The target was the uncharacterized protein C1840.07c from Schizosaccharomyces pombe.

Target sequence: YFNVNQLFDHEFIKVFPNFKGNVEAKIKYPTVVYAIGDIHGDFPNALDVLSAAGVVSPVFPHEWTAGNATLVQTGDVVDRGPDTRKLFRWFNDLHKQAEKHGGRVVRLLGNHEFMNAKGDWRYVHPGDKASYPEPSEENRIIDWGHSGEIGNLLLSEYNVTYKDNTTGSHFMHAGLSPEWAYREETVNELGKELLSHFMSREKIPEYLEDFWAIEGPMWYRGLAQLSEEEACEVALNVTKTLNVNRLVMGHTPQFHGIVSRCEGRILLIDTGLCSAYAGERAVLRISQNDTDSIVEAVYRGKIVKL

Starting binder sequence: SPEANMLIFLIHLIQELITFVERAKDLIKQGKYDEAEYVLEHVEEEVRFLKEEAEDLRKEGHEEAAKRVEEVAKKLKELIKELKELLEKGDYEEAIELLRKMLELIRKLAEEIYKLAREE

A model of the two together, with the target as the first chain:
């Protein structure tokens, strides 16, 4: 075990108040998974809450501090805010750093990544476009295509879903209907195929139309928007089909913080943290040992058990 | 269905409108007026996109839907103008009521568009 008090003086702990707590949680709960929802181009707000959670350093260059933990980012990194390229590069660098410690950064596709890949830029912030040299639009097209830095990351490092067997948790951007939960093993390959078609500006083939539909994996809001009773019926079906304890998703904003529904089977982690929504800044933390799971919302200045 | 996929961006836009209008209302109730005004800039942007979607709907042969979307966009634009005047005067209770009216209008449009998507 690692004794933080012998490696860090009291001044370090004042600057990084969650660092000691993360080490103590690791002793009791060897597996820790963090999740952050929709960022929408807001690097300062993502940094604020991830550093408050002890996942990254609040000190430049804001490197990984979560040891062998997993961070899941559930998509919608792009649009509304200006820091798109910085965020994609940052999460890629954080993954490389985490791997050196036995950790990882799992990056998932949101519907806004697909929109950008297909050329629907209605929500792109002017600062995002301005981050490219002139001609900025042509250079951004290239960057989001098969030969671009962002495009290559999306095709090689991003999935639609992530199942964490150690915590029994399933993560994605939007949500799975019971039909799509039954087909979950197809979702990541279908997502990659659709993304590639969009980058090529190709007509969506018929077999992908139901995937991209309003009730498909990139758009489905039922777990968030149905009544508590109806959403719980869906969640009981989906968790049983997937053999998981809980479903974690962004996409549908919860402005006052992370919401738990259906006795913890539904965790809604999009808190509208970007300045465009002015919502709460939060990170989900799941701590697991052989007998127990602790599920928490981490805010700046407090931690709430879910 | 293929026709339901033609409406996916309109449905997303309507969901974003509901989200931003609800957020603006919530912020005003909390007395966070500067934040509400910033959120309302995004509402204006979404209404502009609604008008653009009506043009696309018409091009794709959805004249009745296009007409309804245009009517709602025009009404929302008028309501936003009234809302800005209420906020400038500090008439916050009236602003909250106007935002409720806007939500009713948007939700009715949502119901009509979801019905069209299922029939297509």
């Amino acid at each position: 075990y690692f004794n933080v008090n012998q490696l860090f003086d009291h001044e370090f702990i004042k600057v990084f108040p969650n660092f000691k707590g993360n080490v103590e949680a690791k002793i009791k709960y060897p597996t820790v998974v963090y999740a952050i929802g929709d960022i929408h181009g807001d690097f300062p707000n993502a940094l604020d809450v991830l550093s408050a959670a002890g996942v990254v350093s609040p000190v430049f260059p804001h490197e990984w501090t979560a040891g062998n933990a997993t961070l899941v980012q559930t998509g919608d990194v792009v649009d509304r805010g200006p820091d798109t390229r910085k965020l994609f590069r940052w999460f890629n660098d954080l993954h490389k750093q985490a791997e050196k410690h036995g950790g990882r950064v799992v990056r998932l596709l949101g519907n806004h990544e697909f929109m950008n890949a297909k050329g629907d830029w209605r929500y792109v912030h002017p600062g995002d476009k301005a981050s490219y040299p002139e001609p900025s639009e042509e250079n951004r097209i290239i960057d989001w295509g098969h030969s671009g830095e962002i495009g290559n990351l999306l095709l090689s490092e991003y999935n639609v879903t992530y199942k964490d067997n150690t915590t029994g948790s399933h993560f994605m951007h939007a949500g799975l209907s019971p039909e799509w939960a039954y087909r979950e093993e197809t979702v990541n390959e279908l997502g990659k195929e659709l993304l590639s078609h969009f980058m090529s500006r190709e007509k969506i083939p018929e077999y992908l139309e139901d995937f991209w539909a309003i009730e498909g994996p990139m758009w489905y809001r039922g777990l968030a928007q149905l009544s508590e009773e109806e959403a719980c019926e869906v969640a009981l079906n989906v968790t049983k089909t997937l053999n998981v304890n809980r479903l974690v998703m962004g996409h549908t904003p919860q402005f006052h913080g992370i919401v738990s529904r259906c006795e913890g089977r539904i965790l809604l982690i999009d808190t509208g943290l970007c300045s465009a929504y002015a919502g709460e800044r939060a990170v989900l933390r799941i701590s697991q040992n052989d007998t127990d799971s602790i599920v928490e919302a981490v805010y700046r200045g407090k931690i709430v058990k879910l | 269905s293929p026709e339901a996929n033609m409406l996916i961006f309109l449905i997303h836009l309507i969901q974003e409108l509901i989200t931003f209008v609800e957020r603006a209302k919530d912020l005003i109730k909390q007395g966070k007026y500067d934040e509400a005004e910033y959120v309302l800039e995004h509402v204006e942007e979404e209404v502009r996109f609604l008008k653009e979607e009506a043009e696309d709907l018409r091009k794709e042969g959805h004249e009745e839907a296009a007409k309804r979307v245009e009517e709602v966009a025009k009404k929302l634009k008028e309501l936003i103008k009234e809302l800005k005047e209420l906020l400038e005067k500090g008439d916050y209770e009236e602003a909250i009521e106007l935002l409720r009216k806007m939500l009713e209008l948007i939700r009715k449009l949502a119901e009509e568009i979801y019905k069209l998507a299922r029939e297509e």

Every structure and every effect on binding described here was computed, not measured.

The first variant carried Asn5Tyr in the binder's first helix, and computed binding stayed about the same. Asn5 had only grazed the target's Glu209, Trp212 and Ala213, whereas the larger tyrosine rested against Ile204, Glu209 and Trp212. Further along the helix, the binder's His12 and Gln15 changed hydrogen-bond partners. The added packing brought no net benefit, and the starting design was retained.

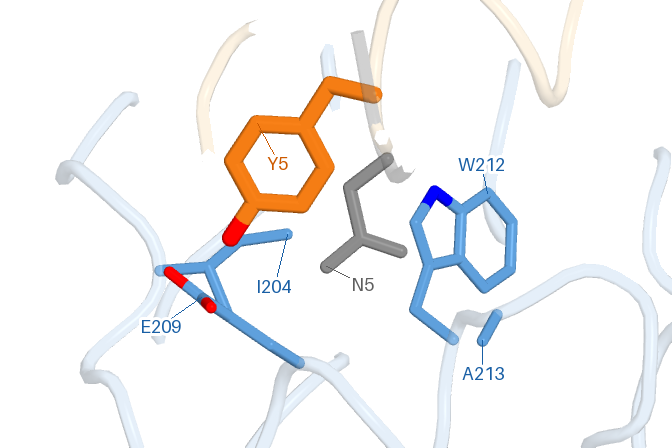
The binder's Asn5Tyr, with the old side chain in gray, the new one in orange, and target residues Ile204, Glu209, Trp212 and Ala213 in blue. In every panel, a dashed line is a polar contact in that particular model; some don't hold up in repeat predictions, and the text doesn't count them.

His12Leu, also in the first helix, was predicted to weaken binding. The histidine had hydrogen-bonded to the target's His112 and packed against His112, Met115 and Trp219. Leucine preserved the hydrophobic contacts with Met115 and Trp219 but no longer engaged His112. This suggested that a purely aliphatic side chain was a poor match for a partly polar site. The mutation was dropped.

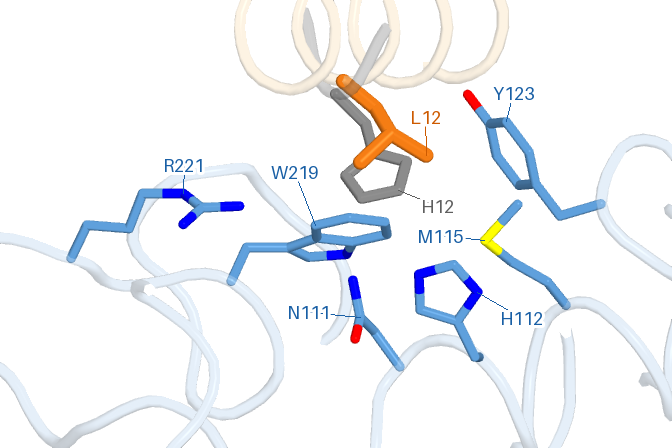
The binder's His12Leu among target residues including His112, Met115 and Trp219.

With His12Tyr, the modelled interaction got stronger. Like histidine, tyrosine hydrogen-bonded to the target's His112 and lay against His112 and Trp219. The contact with target Met115 disappeared, as did a hydrogen bond from binder Gln15 to target Gln225, so the contacts alone did not explain the gain. Possibly the larger ring filled the site better while still offering a polar group. This variant became the best design so far.

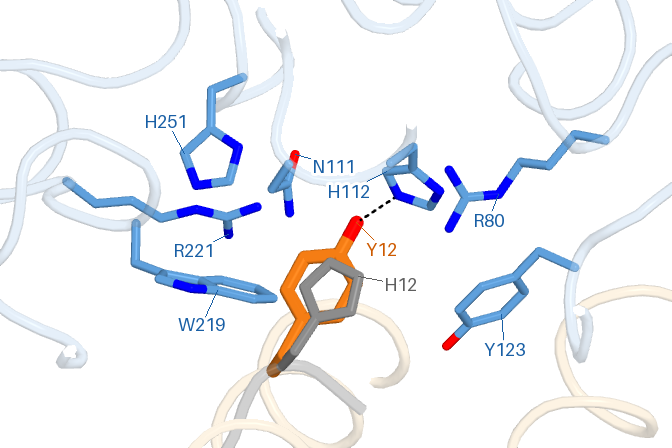
His12Tyr in the binder, with the target's His112, Trp219, Arg221 and His251 among the residues shown.

The next variant combined Tyr12Phe with Glu16Tyr, and computed binding went down sharply. Phe12 packed against the target's His112, Met115, Tyr123 and Trp219, but had no hydroxyl with which to bond to His112. The binder's Glu16 had formed salt bridges with target Arg80 and Arg221 and a hydrogen bond with Tyr277. Tyrosine in its place bonded to His112 and Tyr277, yet offered the arginines no negative charge. Either the missing hydroxyl or the missing charge could have been costly, and their effects could not be separated. The binder kept Tyr12 and Glu16.

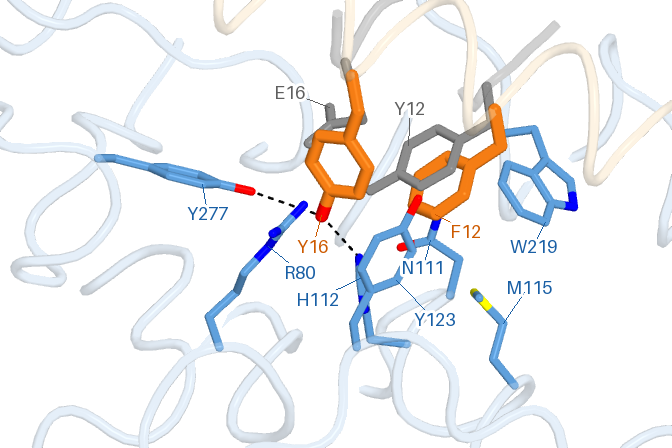
The binder's Tyr12Phe and Glu16Tyr, with target residues including Arg80, His112, Tyr123, Trp219 and Tyr277.

The predicted effect of Phe20Asn was negative. From the first helix, the phenylalanine ring had leaned on the target's Arg80 and Tyr277, while the small, polar asparagine hardly reached Tyr277. The binder's Ile8, Gln15 and Thr19 also lost some packing. A broad aromatic face suits both a guanidinium group and another ring, which probably explained the preference. Phe20 stayed.

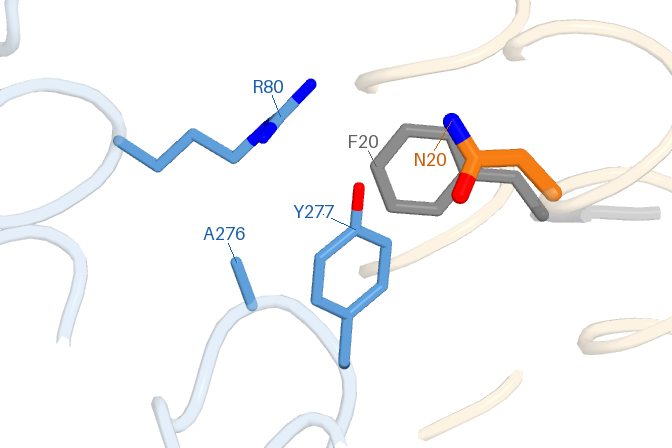
Phe20Asn in the binder, beside the target's Arg80, Ala276 and Tyr277.

A variant with Ile8Leu and Thr19Tyr, both in the first helix, was expected to be a stronger binder. Leucine occupied the same hydrophobic patch as isoleucine, formed by the target's Trp212, Ala213, Ile214 and Trp219. Tyr19 kept threonine's contacts with target Pro253 and Phe255, gave up Tyr277 and added a hydrogen bond to Gln225. An aromatic ring against proline and phenylalanine was a plausible source of the gain, but so was a better fit of leucine, and neither mutation was tested alone. Both entered the best design so far.

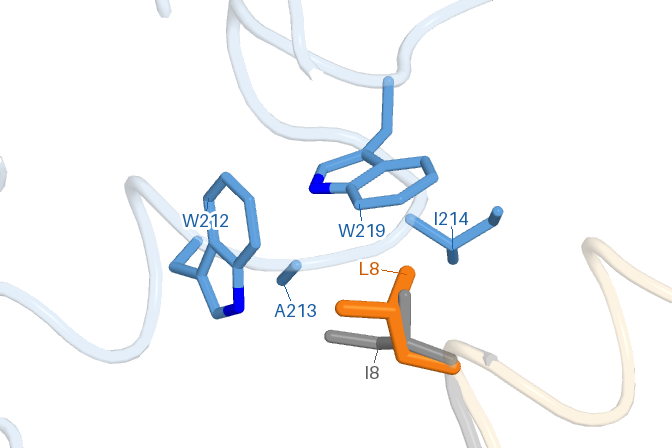
The binder's Ile8Leu, with target residues Trp212, Ala213, Ile214 and Trp219.

Arg23Asp was predicted to weaken binding greatly. Late in the first helix, the arginine had lain against the target's Phe255 and donated hydrogen bonds to the backbone of Tyr277 and Ala278. The variant could not be placed reliably on the target, so its new contacts were unknown. Aspartate is short, negatively charged and unable to donate such bonds, making it a likely mismatch for the backbone carbonyls of this loop. Arg23 was retained.

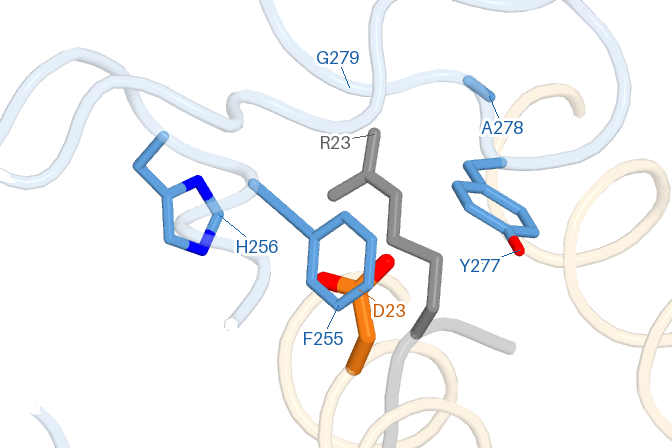
Arg23Asp in the binder, shown with the target's Phe255, His256, Tyr277, Ala278 and Gly279.

When Asp26Met was paired with Asp56Lys, computed binding went up slightly. In the first helix, Asp26 had hydrogen-bonded to the target's His256, and methionine replaced that bond with packing against Phe255 and His256. The binder's Tyr19 also picked up a contact with target Thr252. In the second helix, Asp56 had lacked a consistent partner, and lysine put a positive charge near the target's Arg122. Since like charges repel, the flexible, nonpolar methionine seemed the likelier contributor, although no variant isolated it. Both mutations were carried forward.

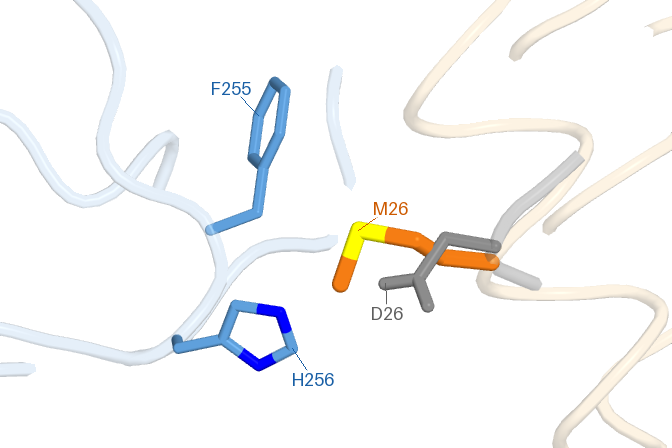
The binder's Asp26Met next to target residues Phe255 and His256.

Gln15Asp together with Glu35Val made the modelled interaction slightly weaker. Gln15 had hydrogen-bonded to the target's Arg221, and aspartate formed a salt bridge there along with a hydrogen bond to Gln225. In the second helix, Glu35 had rested on target Ala278, which valine only brushed. The binder's Arg23 and Tyr38 also lost packing against Tyr277 and Ala276, respectively, in the same target loop. A looser hold on that loop may have outweighed the new charge pair. Neither mutation was kept.

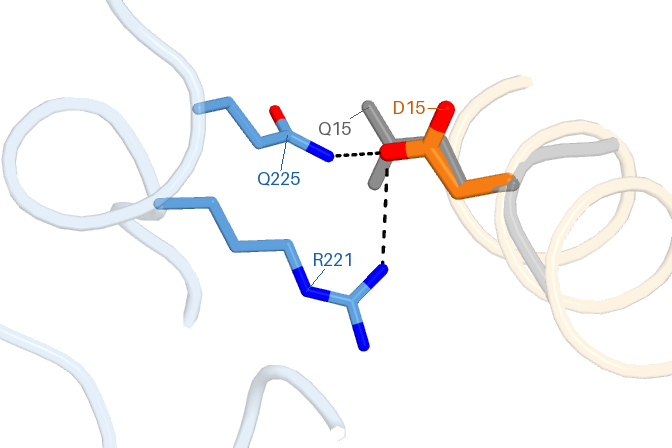
Gln15Asp in the binder, with the target's Arg221 and Gln225.

Tyr12Gln had a strongly negative predicted effect. Glutamine still touched the target's Trp219 and made a hydrogen bond to Arg221, but tyrosine's bond to His112 was gone. Nearby, the binder's Glu16 lost its salt bridge with target Arg221 and bonded to Tyr123 instead of Tyr277, while binder Tyr19 came away from target Phe255. Taken with the earlier variants, this suggested that position 12 worked best with a ring and a polar group together, perhaps partly because they steadied neighbouring contacts. Tyr12 remained.

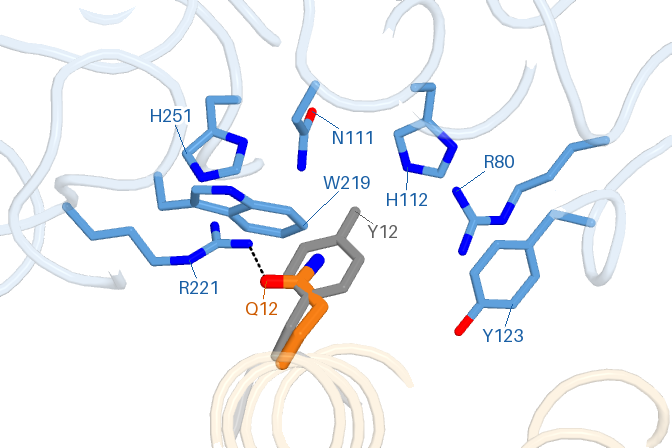
The binder's Tyr12Gln amid target residues including His112, Tyr123, Trp219 and Arg221.

Asn5Glu and Gln15Glu were jointly predicted to strengthen binding slightly. Where Asn5 had scarcely met the target's Trp212, glutamate packed against it, hydrogen-bonded to it and formed a salt bridge with Lys118. Glu15 turned the hydrogen bond with target Arg221 into a salt bridge and added a bond to Gln225. Each carboxylate thus found a positive partner, a reasonable explanation for the gain, though the share of each was unknown. Aspartate at position 15 had made the same contacts in a variant that fared slightly worse, so this pairing did not guarantee improvement. The variant with both glutamates became the best design so far.

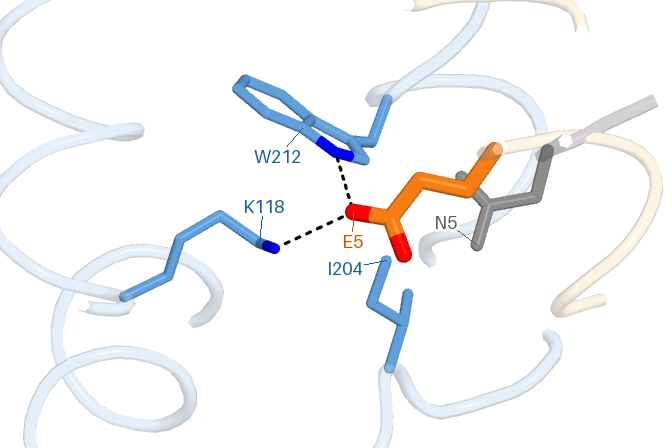
Asn5Glu in the binder, alongside the target's Lys118, Ile204 and Trp212.

The Arg23Phe variant was expected to be a weaker binder. Phenylalanine packed against the target's Phe255, Tyr277 and Ala278, but could not reproduce arginine's hydrogen bonds to the backbone. The binder's Glu16, Phe20 and Tyr38 also lost contacts with target Tyr277, Arg80 and Ser275, respectively. Packing may have made the loss milder than with aspartate, but both results pointed to a preference for a long hydrogen-bond donor. The mutation was set aside.

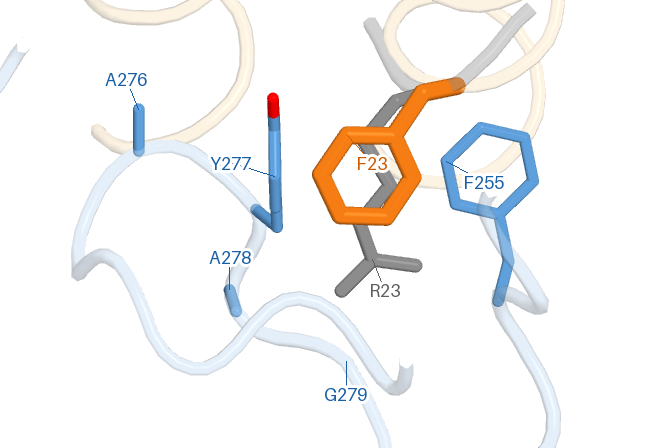
The binder's Arg23Phe, with target residues Phe255, Ala276, Tyr277, Ala278 and Gly279.

With Glu5Val and Glu46Met, computed binding went down steeply. Glu5 had engaged the target's Lys118 and Trp212, while Glu46, in the second helix, had formed a salt bridge with target Arg80 and both bonded to and packed against Tyr123. The variant had no trustworthy modelled position on the target, so no new contacts could be assigned. Nonpolar replacements presumably removed polar anchors from both helices at once, but the damage could not be pinned on either one. Both glutamates were retained.

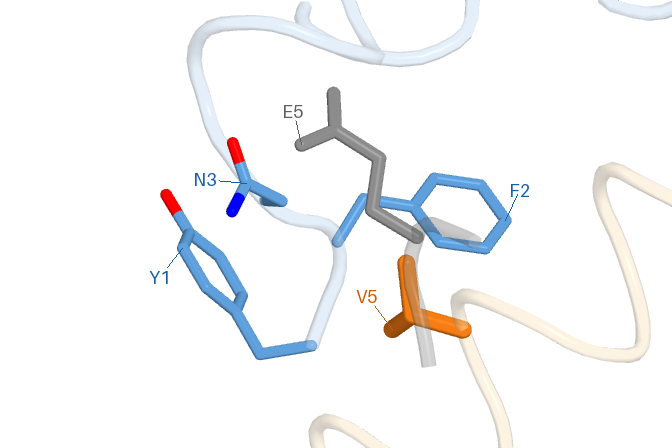
The binder's Glu5Val, with the old binder laid onto the new pose and the target's Tyr1, Phe2 and Asn3 drawn.

Tyr19Phe left the modelled interaction essentially unchanged. Phenylalanine lost tyrosine's hydrogen bond to the target's Gln225, but stayed against Thr252, Pro253 and Phe255 and also reached Arg221. Elsewhere, binder Glu15 lost its bond to target Gln225, and binder Glu46 its salt bridge with target Arg80. The ring therefore appeared to matter more than the hydroxyl at position 19. With no advantage to the change, Tyr19 stayed.

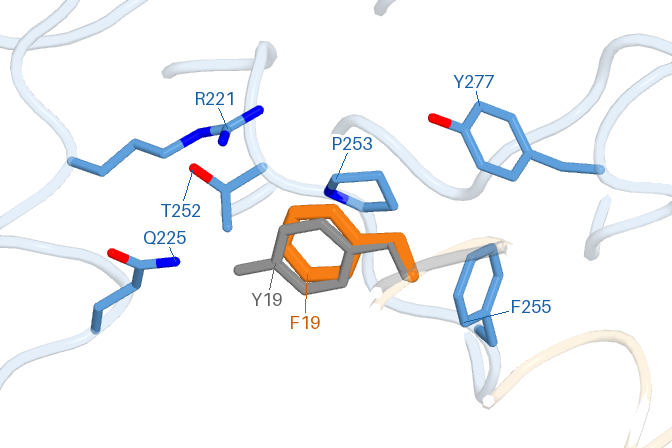
Tyr19Phe in the binder, with target residues including Arg221, Gln225, Thr252, Pro253 and Phe255.

The best design overall carried Asn5Glu, Ile8Leu, His12Tyr, Gln15Glu, Thr19Tyr, Asp26Met and Asp56Lys. It was expected to be a far stronger binder than the starting design, and its interface was predicted with confidence.

Final binder sequence: SPEAEMLLFLIYLIEELIYFVERAKMLIKQGKYDEAEYVLEHVEEEVRFLKEEAEKLRKEGHEEAAKRVEEVAKKLKELIKELKELLEKGDYEEAIELLRKMLELIRKLAEEIYKLAREE

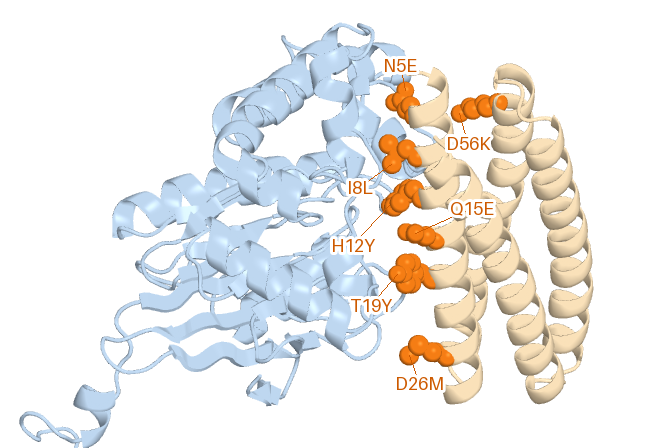
The whole final complex, with the target in pale blue, the binder in pale orange and the side chains that differ from the start as orange spheres.

The predictions favored a binder whose first helix carried most of the interface, with aromatic residues at its centre. Position 12 did best with tyrosine, which lay against the target's Trp219 and hydrogen-bonded to His112. Position 19 accepted tyrosine or phenylalanine against target Pro253 and Phe255, and position 20 preferred phenylalanine to asparagine beside target Arg80 and Tyr277. At position 23, arginine was favored, probably for its bonds to the backbone of target Tyr277 and Ala278. Nonpolar side chains flanked this centre, with binder Leu8 on the patch around target Trp212 and Trp219, and binder Met26 on target Phe255 and His256, although each was tested only alongside another mutation.

The predictions also favored acidic side chains facing the target's basic ones. In the best design, the binder's Glu5 paired with Lys118, Glu15 with Arg221, and Glu16 with Arg80 and Arg221. From the second helix, Glu46 met target Arg80 and Tyr123, while Phe49 and Glu53, which were never varied, engaged target Arg122. The binder's Lys56 near that arginine was tolerated but never shown to help. The changes to avoid were removing the ring at binder position 12 or 20, replacing Arg23 with a side chain unable to donate hydrogen bonds, and, on the less certain evidence of paired mutations, exchanging interface glutamates for uncharged residues.